# Nanobody mutations against a Weeksellaceae HTH araC/xylS-type domain-containing protein

Target, an HTH araC/xylS-type domain-containing protein from Weeksellaceae: MSSDIFSLQKSETHQKNIRCIRRKLKTNPPIAPVQTLEILPPANPIPDKKIYDEILQKLETFEAELGFTEKGITLKKLSEKLDTNSKYLSQVINEKKNISFSKYIAELRINYITQLMYNDKKILNLTVESLAEKCGIPSRQNFSDLFLEINGIRPTDFIKNEKKNKNITNV

Starting nanobody, numbered sequentially like the target: QVQLQESGGGLVQPGGSLRLSCAASGTTLSVGTQGWYRQAPGKERELVASILYDGRIHYAESVEGRFTISRDNVKNTLYLQMNSLKPEDTAMYYCRDQVKKSWGQGTQVTVSS

Predicted complex (target, then binder):
């Protein structure tokens, strides 16, 4: 089998993934995950609309302060910081974002570092270990796996493509 | 070493307007996340507005529709346009770089009849 054909297909896939990342980065992230009418409302035990809305506002502040870049965030620790309990916090995240707490934090961290890598040429010179630490993920391997899962491309390949696209010449 | 310098505060009548500025050095605002906070006497410091790394803008419920956060990437300056000011907006206003966790010195806003 020709390695040239395989290499060209891999390159095209990387460019498609970069365009998808750029499209995601240009849109204001929606608070609601999906607005289609085909999504059934959950048989939801969410207790109080007032409590639900208070937790949402605290989550928005948490995101706006980049709180997710702190190491060691757990559902319990965050619920204590937000003056609520883990059950309510988990329910609000699951209901509003349609994902688990751990996935919610991972997506925030990966989207944050991806945006920095896209917009700041100096960030592209950091090691993968430093990028992981900067977004609050303690393991380089876990960071690489999450980055691939969320962006469809490994961090090293993303960096290579972004340096090529930006025509970076060590300025 | 990040340095943030707020200006533009002052005394204004209810219903009036002010524009706060935060000049930054040692950091590039365009690729970061910044916020305006305020602290009224006897109250905790609270986030008023934030502009995030991905372009999202967040406002506290109490100021939404009246305040506008923006930044000028050429001047490396963060702004808070405050319209329809109310006495409860009286506070010391601070800018913060959320990435470096650096604070400015603050600028006083007083809204009184």
């Amino acid at each position: 089998m020709s390695s040239d054909i395989f290499s060209l297909q891999k390159s095209e896939t990387h460019q498609k993934n970069i365009r998808c990342i750029r499209r995601k980065l240009k849109t204001n992230p929606p608070i609601a995950p999906v607005q289609t009418l085909e999504i059934l409302p959950p048989a939801n035990p969410i207790p109080d609309k007032k409590i639900y809305d208070e937790i949402l506002q605290k989550l928005e502040t948490f995101e706006a302060e980049l709180g997710f870049t702190e190491k060691g965030i757990t559902l319990k620790k965050l619920s204590e910081k937000l003056d609520t309990n883990s059950k309510y916090l988990s329910q609000v995240i699951n209901e509003k974002k349609n994902i688990s707490f751990s996935k919610y934090i991972a997506e925030l961290r990966i989207n944050y570092i991806t945006q920095l890598m896209y917009n700041d040429k100096k960030i592209l010179n950091l090691t993968v270990e430093s990028l992981a630490e900067k977004c609050g993920i303690p393991s380089r391997q876990n960071f690489s796996d999450l980055f691939l899962e969320i962006n469809g491309i490994r961090p090293t390949d993303f960096i290579k493509n972004e340096k090529k696209n930006k025509n970076i010449t060590n300025v | 070493q990040v340095q943030l310098q707020e200006s533009g505060g002052g005394l204004v009548q209810p219903g009036g307007s002010l524009r706060l500025s935060c000049a930054a050095s040692g950091t590039t605002l365009s690729v970061g996340t910044q916020g305006w906070y305020r602290q009224a006497p006897g109250k905790e410091r609270e986030l008023v507005a934030s502009i995030l790394y991905d372009g999202r803008i967040h406002y506290a419920e109490s100021v939404e529709g009246r305040f506008t956060i923006s930044r000028d990437n050429v001047k490396n300056t963060l702004y808070l346009q405050m319209n329809s000011l109310k006495p409860e907006d009286t506070a010391m206003y601070y800018c913060r770089d959320q990435v470096k966790k650096s604070w400015g010195q603050g600028t006083q806003v007083t809204v009184s009849s």

All structures and effects on binding described here are computed predictions, not measurements.

## Lysine 101 to glycine

Mutating lysine 101 to glycine in the binder's CDR3 is predicted to lower affinity. In the parent, the starting design, Lys101 forms a salt bridge with target Glu70. Glycine has no side chain to supply that charge, and the variant cannot be placed confidently on the target.

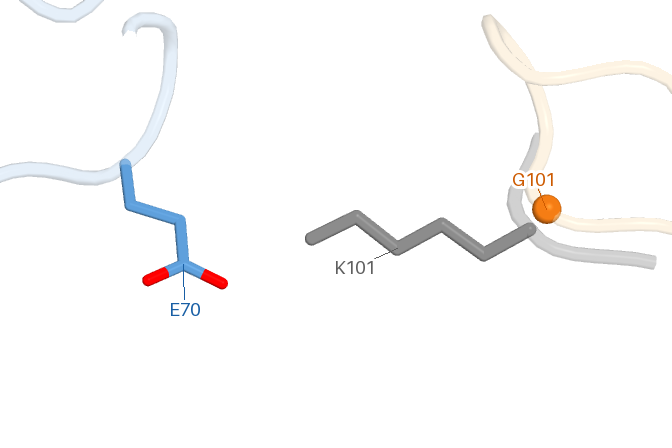
Lysine 101 to glycine near Glu70, with the old side chain gray, the new residue orange and target residues blue. In every panel, a dashed line is a polar contact in that particular model; only those that persist from model to model count as bonds in the text.

## Lysine 101 to asparagine

With lysine 101 changed to asparagine, binding is expected to fall sharply relative to the parent. Asparagine is polar but short and neutral, and the model again finds no reliable binding arrangement. Both substitutions suggest that the long, positive side chain facing target Glu70 matters, so Lys101 stays.

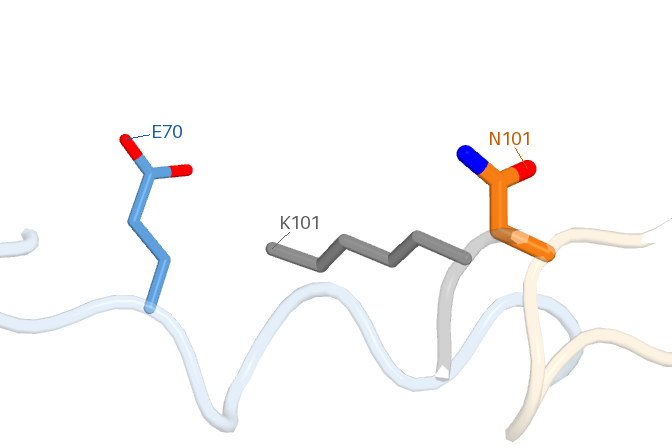
Lysine 101 to asparagine, with target Glu70.

## Lysine 100 to glutamate

For lysine 100 to glutamate, also in CDR3, the predicted direction of binding is upward. Lys100 has no consistent contact with the target, while Glu100 just brushes target Lys134. Replacing a like charge with an opposite one near that lysine probably explains the gain. This variant becomes the parent.

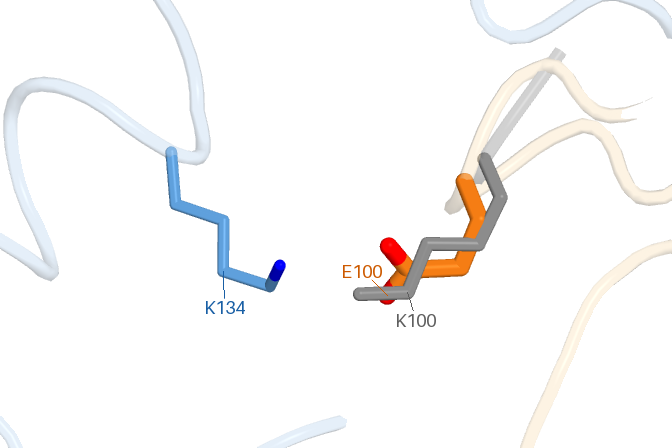
Lysine 100 to glutamate, with target Lys134.

## Valine 99 to phenylalanine

Against the new parent, valine 99 to phenylalanine in CDR3 greatly lowers predicted affinity. Val99 only grazes target Leu66, Tyr112 and Lys134, whereas Phe99 packs against Leu116, Ile123 and Lys134. The added packing does not explain the loss, though the bulky ring may fit poorly here.

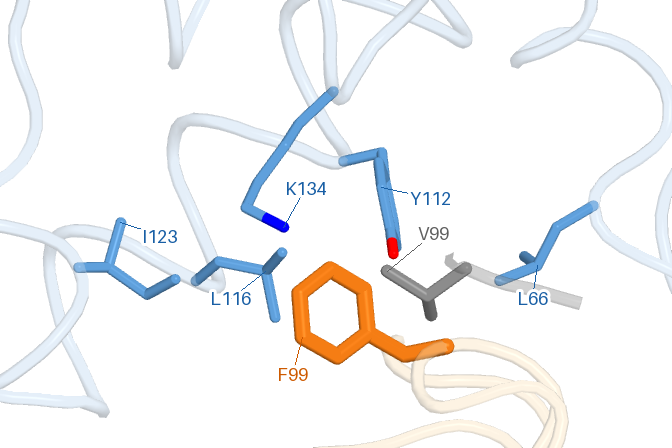
Valine 99 to phenylalanine, with target Leu66, Tyr112, Leu116, Ile123 and Lys134.

## Tyrosine 59 to leucine

Applied to the parent, tyrosine 59 to leucine in CDR2 is roughly neutral for modelled binding. Tyr59 makes marginal contact with target Gln57, and Leu59 has no lasting contact, consistent with a peripheral position. The salt bridge from binder Arg56 to target Glu63 also disappears, with no evident net cost. Tyr59 is kept.

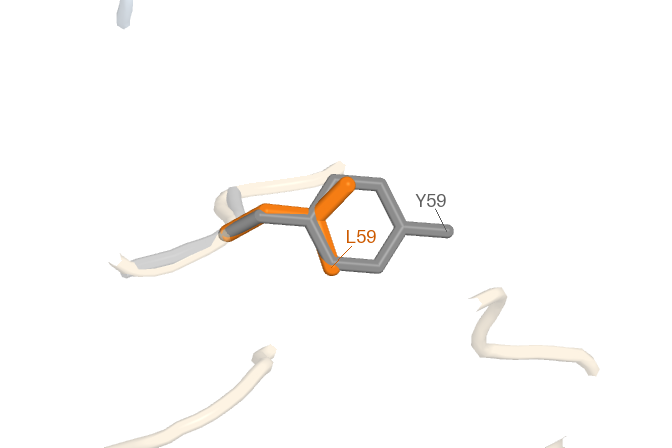
Tyrosine 59 to leucine, with the old binder laid onto the new pose and no target residue close enough to draw.

## Glutamate 100 to serine

For this binder, glutamate 100 to serine is predicted to hinder binding. The small, neutral serine loses the glutamate's light contact with target Lys134. This suggests that the earlier gain depends on adding a negative charge, beyond simply removing a lysine. Glu100 stays.

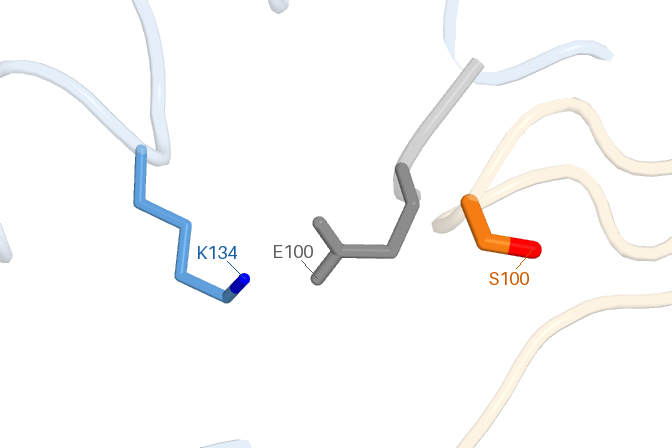
Glutamate 100 to serine, with target Lys134.

## Glutamine 98 to histidine

Glutamine 98 to histidine in CDR3 appears to leave predicted affinity much lower. Gln98 hydrogen-bonds to the backbone of target Ala64 and lies against Glu65 and Leu66. The variant's placement is uncertain, but a rigid ring may be unable to reproduce the fit of the flexible amide side chain.

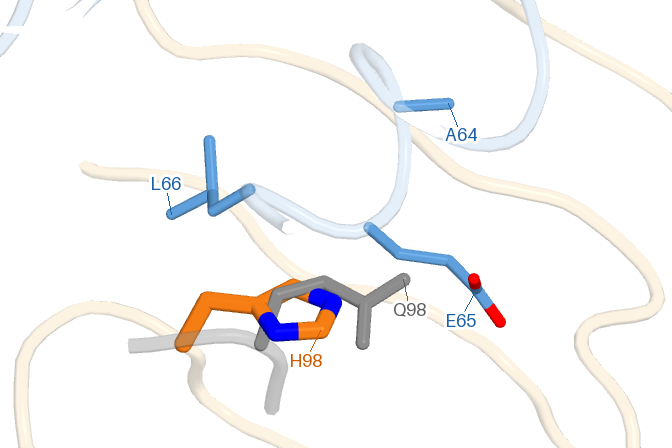
Glutamine 98 to histidine, with target Ala64, Glu65 and Leu66.

## Leucine 52 to isoleucine

With leucine 52 changed to isoleucine in CDR2, binding is expected to increase. Both side chains rest on target Ala64, so the contacts do not explain the difference. Isoleucine branches closer to the backbone and may fit this helix surface better. Ile52 joins Glu100 in the parent.

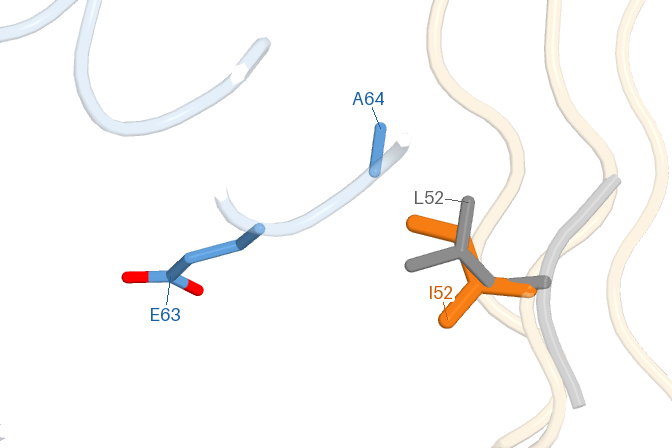
Leucine 52 to isoleucine, with target Glu63 and Ala64.

## Tyrosine 53 to asparagine

For tyrosine 53 to asparagine in CDR2, predicted binding goes steeply downward. Tyr53 packs against target Leu66, in a loop, and the helical residues Tyr112 and Gln115. The smaller Asn53 meets Leu116 instead.

Neighboring contacts change too. Binder Ile52 leaves target Ala64, Arg56 trades its Glu63 salt bridge for packing on Pro29, and Asp54 picks up Gln115. The ring may therefore help seat the whole loop.

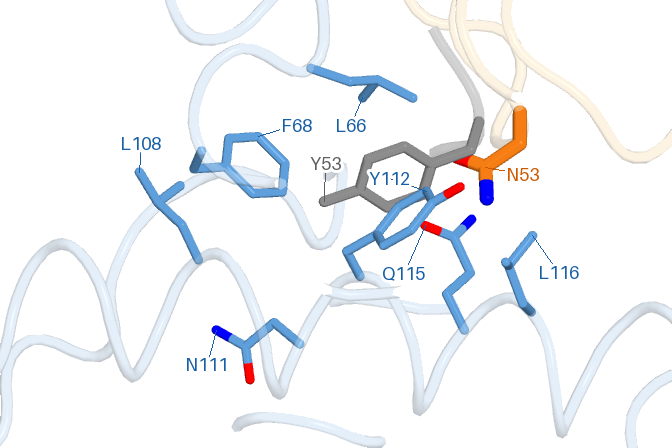
Tyrosine 53 to asparagine, with target residues including Leu66, Tyr112, Gln115 and Leu116.

## Threonine 28 to serine

Compared with the parent, threonine 28 to serine in CDR1 keeps predicted affinity near baseline. Neither residue holds a contact with the target, so removing a methyl group here probably matters little. Thr28 is retained.

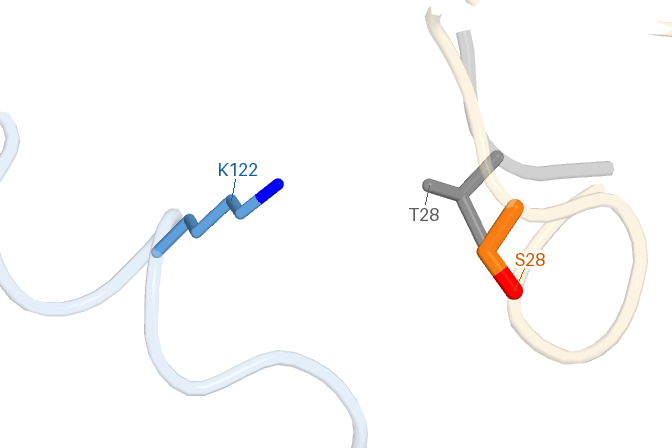
Threonine 28 to serine, with target Lys122.

## Tyrosine 53 to phenylalanine

Applied to the parent, tyrosine 53 to phenylalanine disfavors binding in the model. Phe53 keeps the packing on target Leu66, Tyr112 and Gln115 and adds Phe68. However, a salt bridge that the current parent makes between binder Glu100 and target Lys134 is lost. The tyrosine hydroxyl seems to matter, although no hydrogen bond from it is evident.

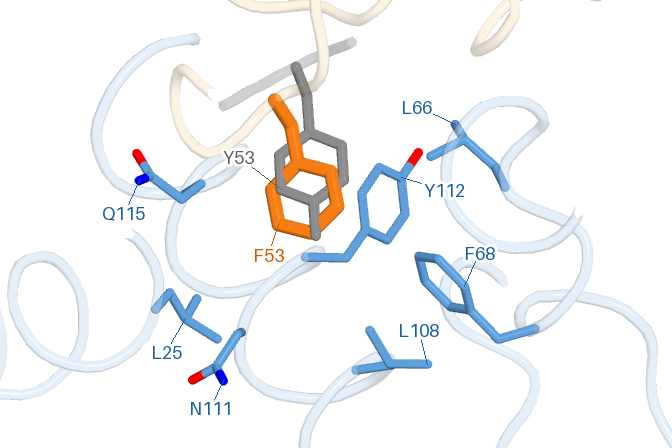
Tyrosine 53 to phenylalanine, with target residues including Leu66, Phe68, Tyr112 and Gln115.

## Tyrosine 53 to glutamate

Tyrosine 53 to glutamate is predicted to hinder binding severely. Glu53 packs against and hydrogen-bonds to target Gln115 but gives up Leu66 and Tyr112, whose nonpolar surfaces likely suit a carboxylate poorly. Binder Ser50 gains packing on target Ala64, while Tyr37 loses its hydrogen bond to Glu65 and Arg56 its salt bridge to Glu63.

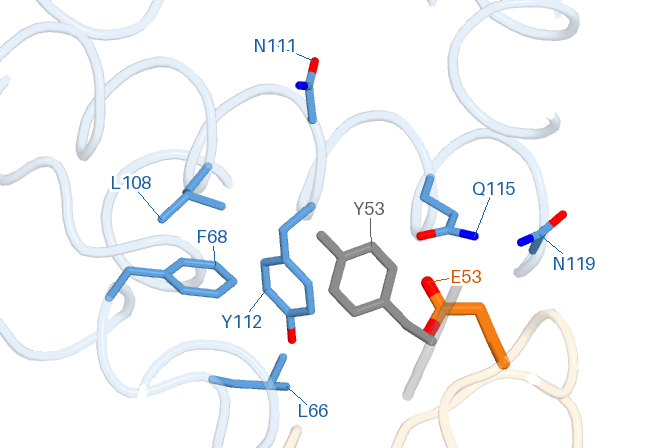
Tyrosine 53 to glutamate, with target residues including Leu66, Tyr112 and Gln115.

## Tyrosine 53 to arginine

Tyrosine 53 to arginine would seem to leave affinity far lower, according to the model. No dependable structure of the complex emerges, so new contacts cannot be assigned. A long, charged side chain is probably a poor substitute for the ring against target Leu66, Tyr112 and Gln115.

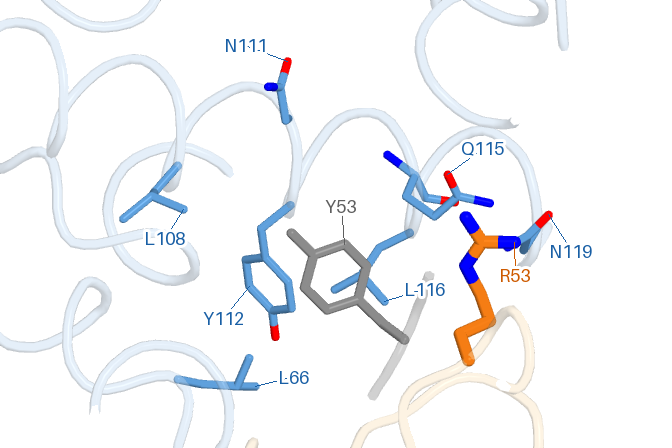
Tyrosine 53 to arginine, with the variant laid onto the parent's pose and target residues including Leu66, Tyr112 and Gln115.

## Arginine 56 to tyrosine

With arginine 56 changed to tyrosine in CDR2, binding is expected to decrease sharply. Arg56 pairs with target Glu63, whereas the uncharged Tyr56 finds no stable partner. Binder Ile52 also loses target Ala64, and Tyr53 loses Leu66. Since the Leu59 variant drops the same salt bridge without clear cost, this wider disruption may account for much of the decline.

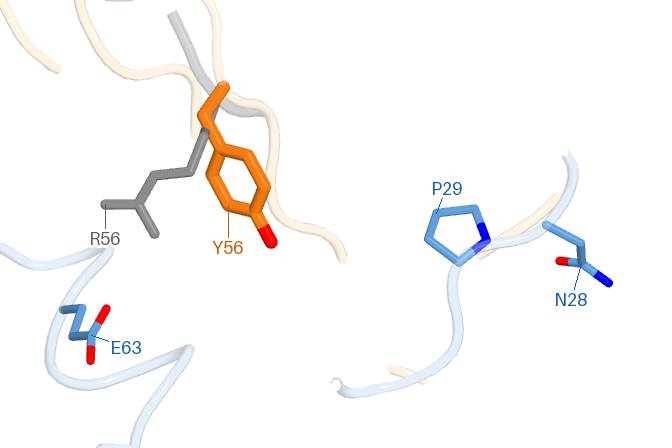
Arginine 56 to tyrosine, with target Asn28, Pro29 and Glu63.

## Tyrosine 53 to glutamine

For tyrosine 53 to glutamine, the predicted trend in binding is strongly downward. Gln53 hydrogen-bonds to target Gln115 and the Tyr112 backbone, and packs against both residues and Leu116, but it misses Leu66. New hydrogen bonds apparently cannot replace an aromatic ring spanning the target's loop and helix. Tyr53 stays.

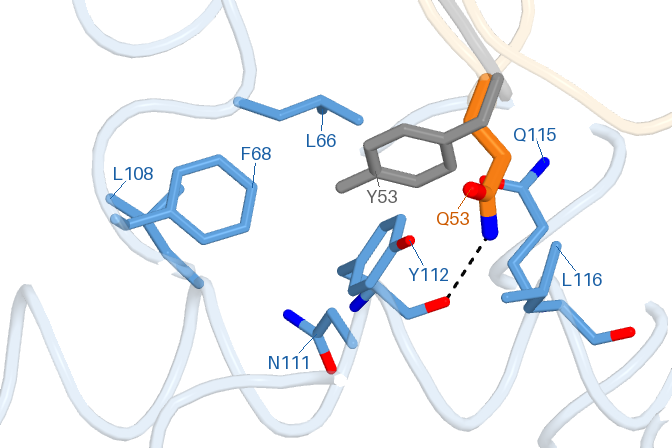
Tyrosine 53 to glutamine, with target residues including Leu66, Tyr112, Gln115 and Leu116.

## Valine 99 to glutamate

With the parent as the baseline, valine 99 to glutamate raises predicted affinity. Where valine barely reaches the target, Glu99 packs against and hydrogen-bonds to Tyr112 and forms a salt bridge with Lys134, which binder Glu100 relinquishes. Given the phenylalanine result, this site seems to reward complementary charge and hydrogen bonding over bulk. The mutation is carried forward.

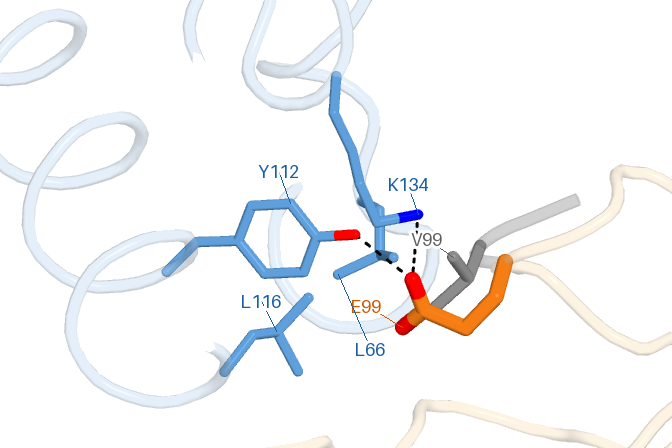
Valine 99 to glutamate, with target Leu66, Tyr112, Leu116 and Lys134.

## Final design

The best design combines leucine 52 to isoleucine, valine 99 to glutamate and lysine 100 to glutamate. It has a confidently modelled interface and is predicted to bind far better than the starting nanobody.

Final sequence: QVQLQESGGGLVQPGGSLRLSCAASGTTLSVGTQGWYRQAPGKERELVASIIYDGRIHYAESVEGRFTISRDNVKNTLYLQMNSLKPEDTAMYYCRDQEEKSWGQGTQVTVSS

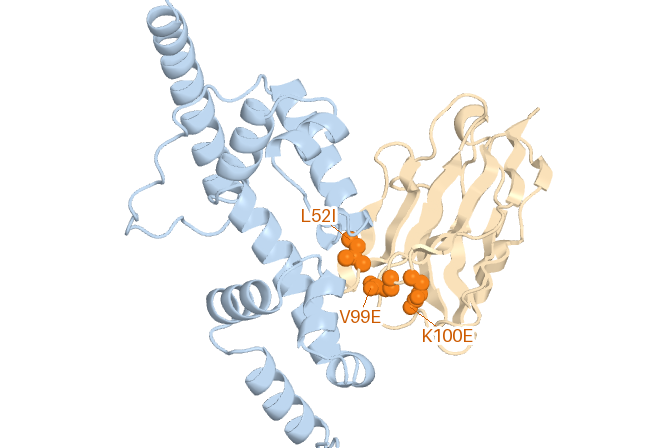
The final complex, with the target pale blue, the binder pale orange and side chains that differ from the start as orange spheres.

## What the target wants from a binder

The predictions favor tyrosine at binder position 53, against target Leu66, Tyr112 and Gln115. Phenylalanine costs less there than the polar or charged replacements, but still falls short. Beside it, isoleucine at 52 is preferred to leucine over target Ala64, and glutamine at 98 to histidine against Glu65 and Leu66.

They also favor matching local charges: glutamates at binder 99 and 100 near target Lys134, arginine at 56 facing Glu63, and lysine at 101, which pairs with Glu70 in the starting model.

The remaining contacts are untested by mutation. Binder Tyr37 and Ser50 hydrogen-bond to target Glu65 and the Ala64 backbone, respectively, while Val31 packs on Asp120, Thr33 on Leu66, Leu47 on Thr61, His58 on Glu60 and Ala64, and Glu61 on Gln57.

Binder positions 28 and 59 tolerate the substitutions tried. The predictions argue against a bulky aromatic at 99, neutral replacements at 56, 100 or 101, and trading the Tyr53 ring for extra hydrogen bonds.